The target was a DUF1993 domain-containing protein from Pseudomonadota.

Target sequence: MSLSMHSISIPVFTRQLNNLSTILGIAAANAETRKIEQGVFLNARLAPDMFPLSRQVQIACDTAKSGAALLAGVEAPSHADDETSIAELQARIAKVLEFVGSISAAQLDGSEDRTVTLKRRDKETHFQGQAFLLDHVLPNFYFHLTTTYAILRHNGVDIGKRDFLGTR

Starting nanobody, numbered sequentially along the chain: QLQLVESGGGLVQPGGSLRLSCEASGFTFSDNHMYWYRQAPGKQRELVAFIYSRGTTYYADSVKGRFTISRDNAKNTVYLQMNSLRPEDTAIYYCAKVFTTGDSGGFYWGKGTPVTVSS

All structures here, and every gain or loss in binding, were computed rather than measured.

The first step, S104Y in the nanobody's CDR3, sharply reduced predicted binding. The serine had only grazed target P11, and with tyrosine there was no reliable model of the complex. The ring may have been too bulky for this part of the loop.

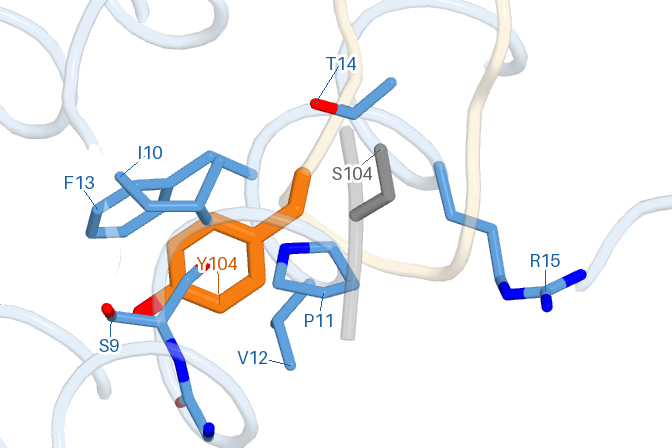
S104Y on the earlier pose beside target residues I8 to R15, with the old side chain gray, the new one orange and the target blue. In every panel, a dashed line is a polar contact in that particular model; the text goes by what most predictions agree on, which may be fewer bonds.

V98D, also in CDR3, was predicted to bind much worse than the start. The valine had rested against target N18, whereas the aspartate variant could not be placed with confidence. Putting a charge where a nonpolar group had packed probably carried a desolvation cost.

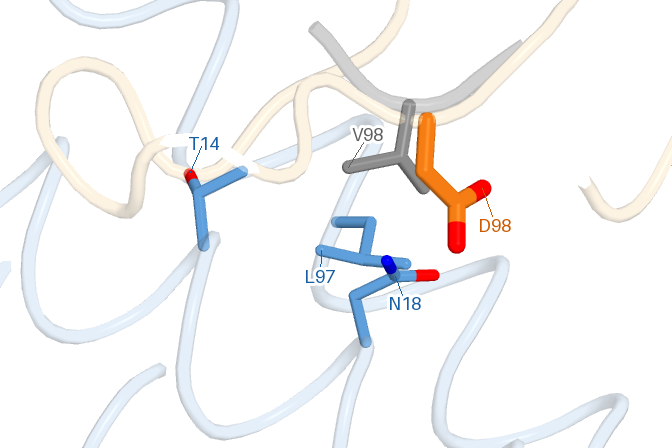
V98D on the earlier pose, with target T14, N18 and L97.

With F107Y, predicted binding fell steeply. This CDR3 phenylalanine had lain across A94, L97 and E98 on a target helix, and adding just a hydroxyl left no dependable pose. That suggested a snug site with no room or partner for a polar tip.

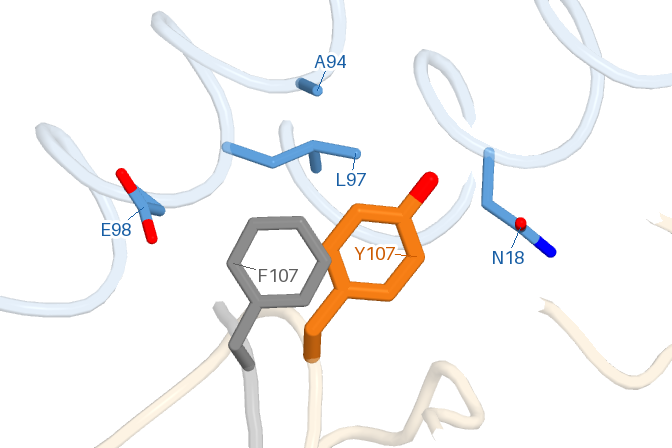
F107Y with target N18, A94, L97 and E98.

The next step paired Y52V in CDR2 with G106I in CDR3, and predicted binding was reduced. Binder position 52 remained in marginal contact with the target. G106 had made a backbone hydrogen bond to target T14, while isoleucine instead packed against target I10, T14, L97, V100 and G101. Binder H33 also gained contact with target S21, and binder T56 with target A87 and Q90. The added packing did not explain the decline. Losing the hydrogen bond or glycine's flexibility might have, but neither mutation was tested alone.

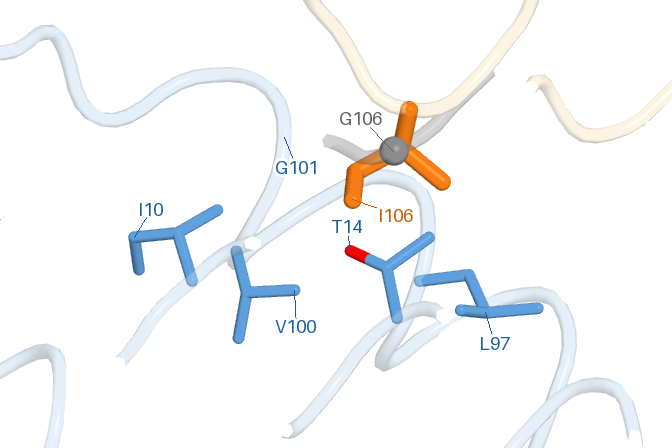
G106I with target I10, T14, L97, V100 and G101.

Y35L with Y52Q was predicted to bind far worse than the start. Y35 in CDR1 had sat against target A94, and binder Y52 had skimmed target S21, T22 and Q90. No trustworthy pose emerged for the pair. Leucine may have failed to fill the ring's place over A94, though the glutamine could also have been responsible.

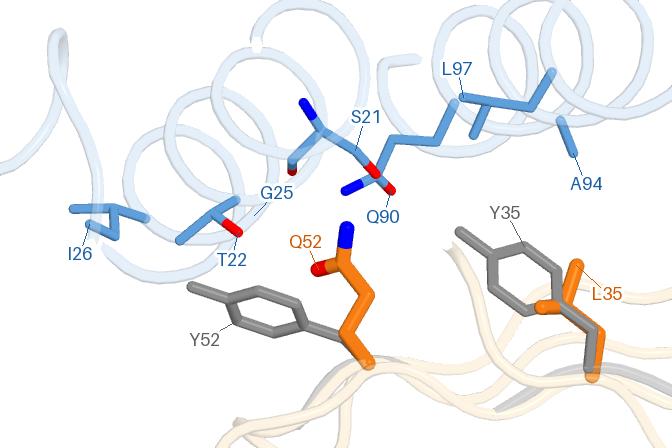
Y35L and Y52Q on the earlier pose, with target S21, T22, G25, I26, Q90, A94 and L97.

G102P in CDR3 improved predicted binding and became the running best. The glycine had brushed target M1 and P11, and the proline touched target S7 and P11 just as lightly, so contacts did not account for the gain. Proline restricts the backbone and may have held the loop in a shape suited to the target.

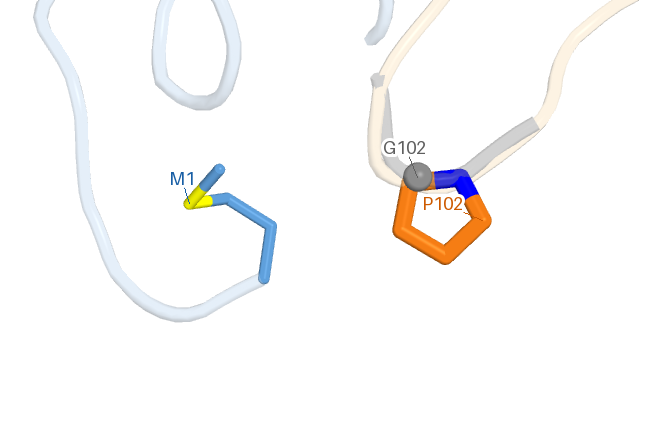
G102P with target M1.

S104Y was then repeated with P102 in place, and predicted binding dropped far below the running best. The serine had been at the edge of target H6 and P11, and tyrosine again gave no credible complex. The nearby proline apparently did nothing to accommodate the ring.

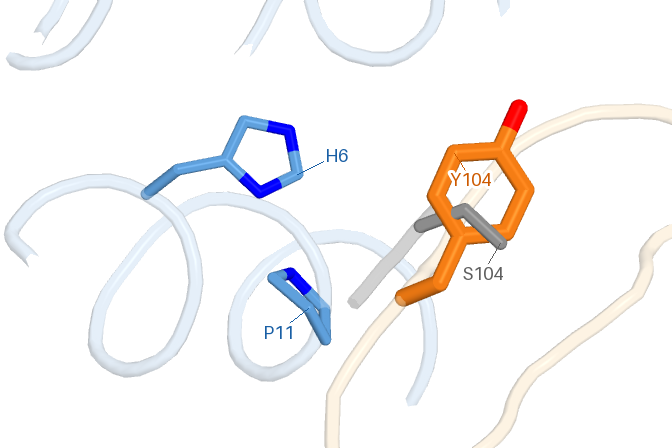
S104Y with target H6 and P11.

Combining Y35I with G105D greatly reduced predicted binding. The mutations removed the ring on target A94 and a CDR3 glycine lying close to target I10, P11, T14 and G101, and the pose became uncertain. Aspartate would plausibly fit poorly beside that largely nonpolar patch, but its effect could not be separated from the isoleucine's.

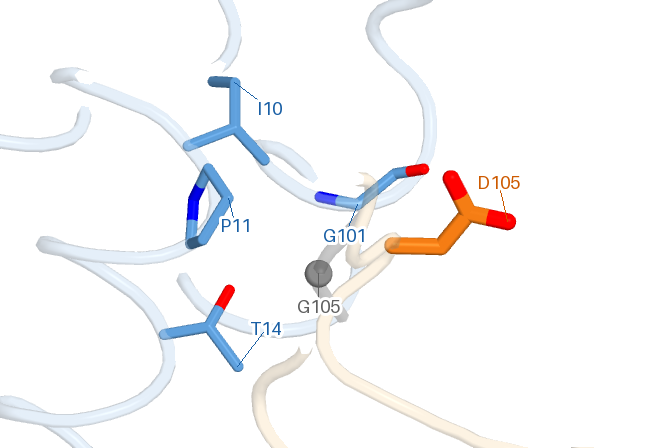
G105D on the earlier pose, with target I10, P11, T14 and G101.

F99E in CDR3 was predicted to bind much worse. The phenylalanine had made only glancing contact with target T14, and the glutamate found no consistent partner. Packing was lost elsewhere, between binder Y35 and target A94, binder Y37 and target E98, and binder F50 and target A91. F99 may therefore have supported the binding surface indirectly, helping other residues sit against the helix.

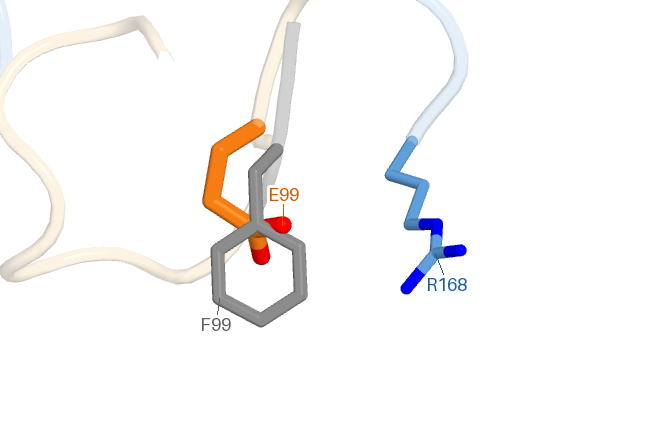
F99E with target R168, the old binder laid onto the new pose.

F99S and F107I together brought a large reduction in predicted binding. Both rings were removed, one from near target T14 and the other from target A94, L97 and E98, and the variant had no well-defined placement. This agreed with the earlier single mutations at both positions, without showing which loss mattered more.

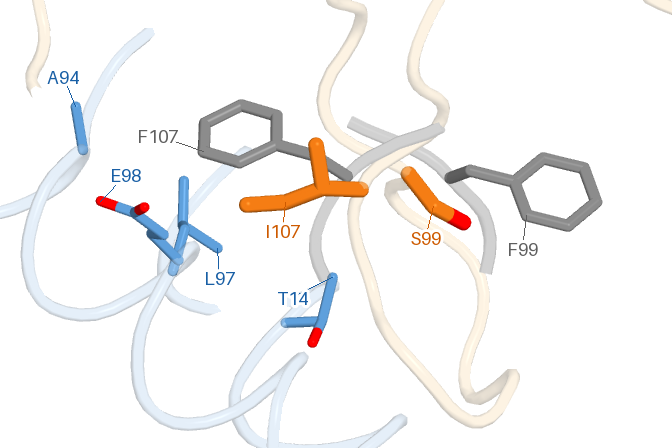
F99S and F107I on the earlier pose, with target T14, A94, L97 and E98.

When Y35I was paired with S104F, predicted binding was again much reduced. Binder Y35 had covered target A94 and binder S104 had bordered target H6 and P11, but the new contacts could not be modelled reliably. Either mutation could have sufficed, since one removed a packed ring and the other added bulk where tyrosine had fared badly.

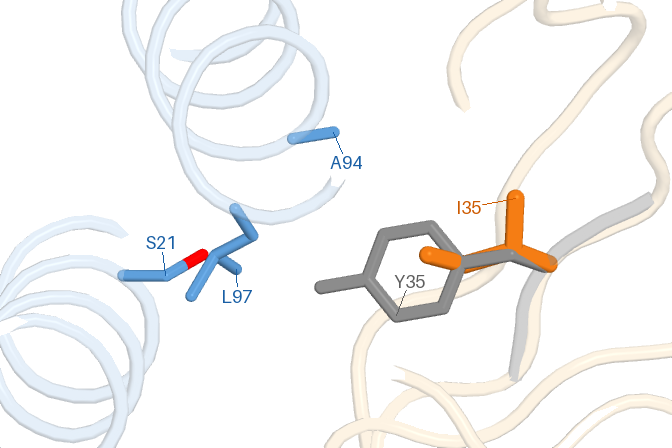
Y35I on the earlier pose, with target S21, A94 and L97.

S104D alone was predicted to bind far worse than the running best. Serine's faint contacts with target H6 and P11 gave way to an unresolved pose. Aromatic bulk thus could not be the whole problem at this position. The loop may have needed a residue both small and neutral, or the serine hydroxyl itself.

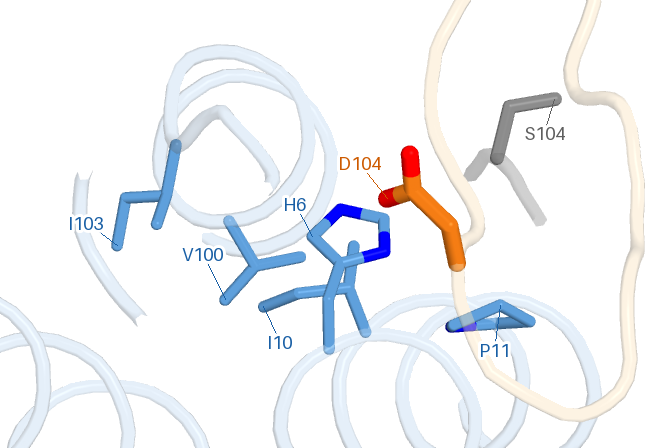
S104D on the earlier pose, with target H6, I10, P11, V100 and I103.

T100V in the binder's CDR3 was predicted to bind better, and it joined G102P in the running best. Threonine had packed against target T14 alone, whereas valine also reached target P11 and R15. Exchanging a hydroxyl for a methyl kept the branched shape and probably suited the proline ring and the aliphatic parts of T14 and R15.

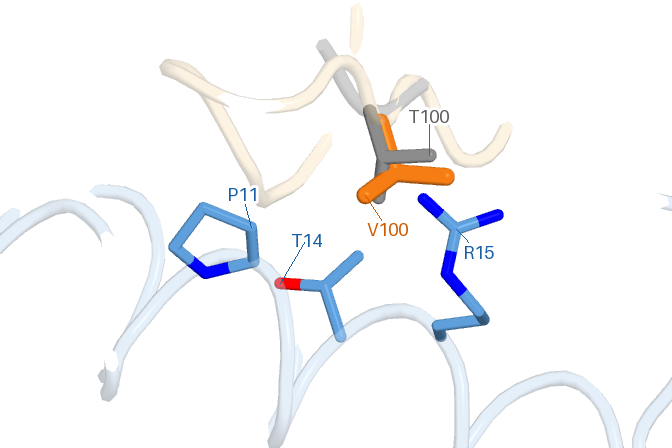
T100V with target P11, T14 and R15.

V98Q with D103T strongly reduced predicted binding. Binder V98 had leaned on target N18, while binder D103 had loosely approached target S2, H6, S7 and P11. The variant gave no convincing pose. As with V98D, a polar replacement for valine was a plausible cause, although D103T may have contributed.

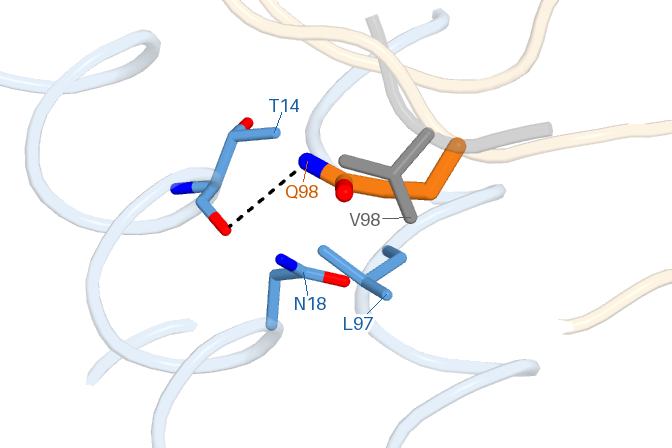
V98Q with target T14, N18 and L97.

Y52N and R54Y, both in CDR2, improved predicted binding and were carried forward. In the running best, Y52 had packed against target T22 and G25 and hydrogen-bonded to the T22 backbone. The smaller asparagine bonded to the backbone of target S21 instead. R54 had lacked a lasting contact, but the new tyrosine lay over target T22, G25 and I26 and hydrogen-bonded to target R168. Binder H33 gained packing on target S21 and a bond to the T22 backbone, and binder T56 met target A87. Shrinking residue 52 may have let the new ring cover the flat helix surface at G25, but neither mutation could be credited alone.

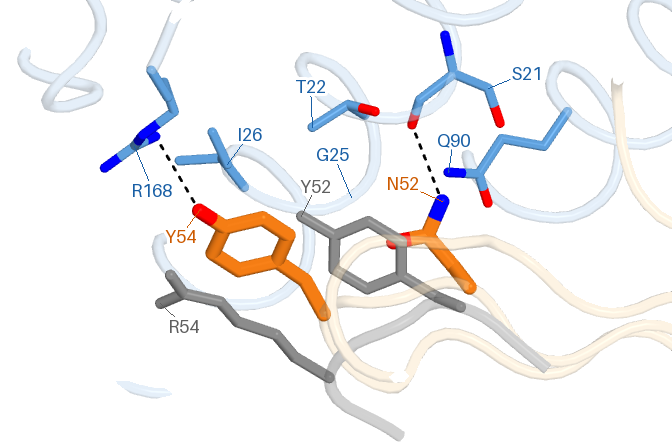
Y52N and R54Y with target S21, T22, G25, I26, Q90 and R168.

The best design overall carried Y52N, R54Y, T100V and G102P. It had a confidently modelled interface and was predicted to bind far better than the start.

Final sequence: QLQLVESGGGLVQPGGSLRLSCEASGFTFSDNHMYWYRQAPGKQRELVAFINSYGTTYYADSVKGRFTISRDNAKNTVYLQMNSLRPEDTAIYYCAKVFVTPDSGGFYWGKGTPVTVSS

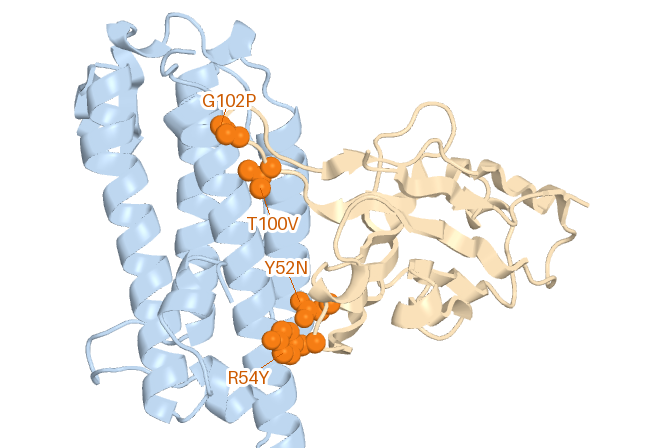
The final complex, with the target pale blue, the binder pale orange and the side chains changed from the start as orange spheres.

The predictions favored a binder that covered the target helix from A87 to E98 with mostly aromatic side chains. Binder Y35, Y37, L47, F50, T56, Y58, F107 and W109 formed that surface, though only positions 35 and 107 were varied. Along the target helix from P11 to I26, they favored compact nonpolar valines at binder positions 98 and 100, hydrogen bonds from H33, N52 and the G106 backbone, and tyrosine at 54 in combination with N52. Within CDR3, they preferred proline at 102 and retention of F99 and S104, despite how little these touched the target.

The changes to avoid, by the same predictions, were acidic residues at binder positions 98, 99 or 104, an aromatic ring at 104 and an added hydroxyl at 107. Replacing Y35 with an aliphatic residue, or replacing G105 or G106, was also disfavored, although each was seen only alongside another mutation.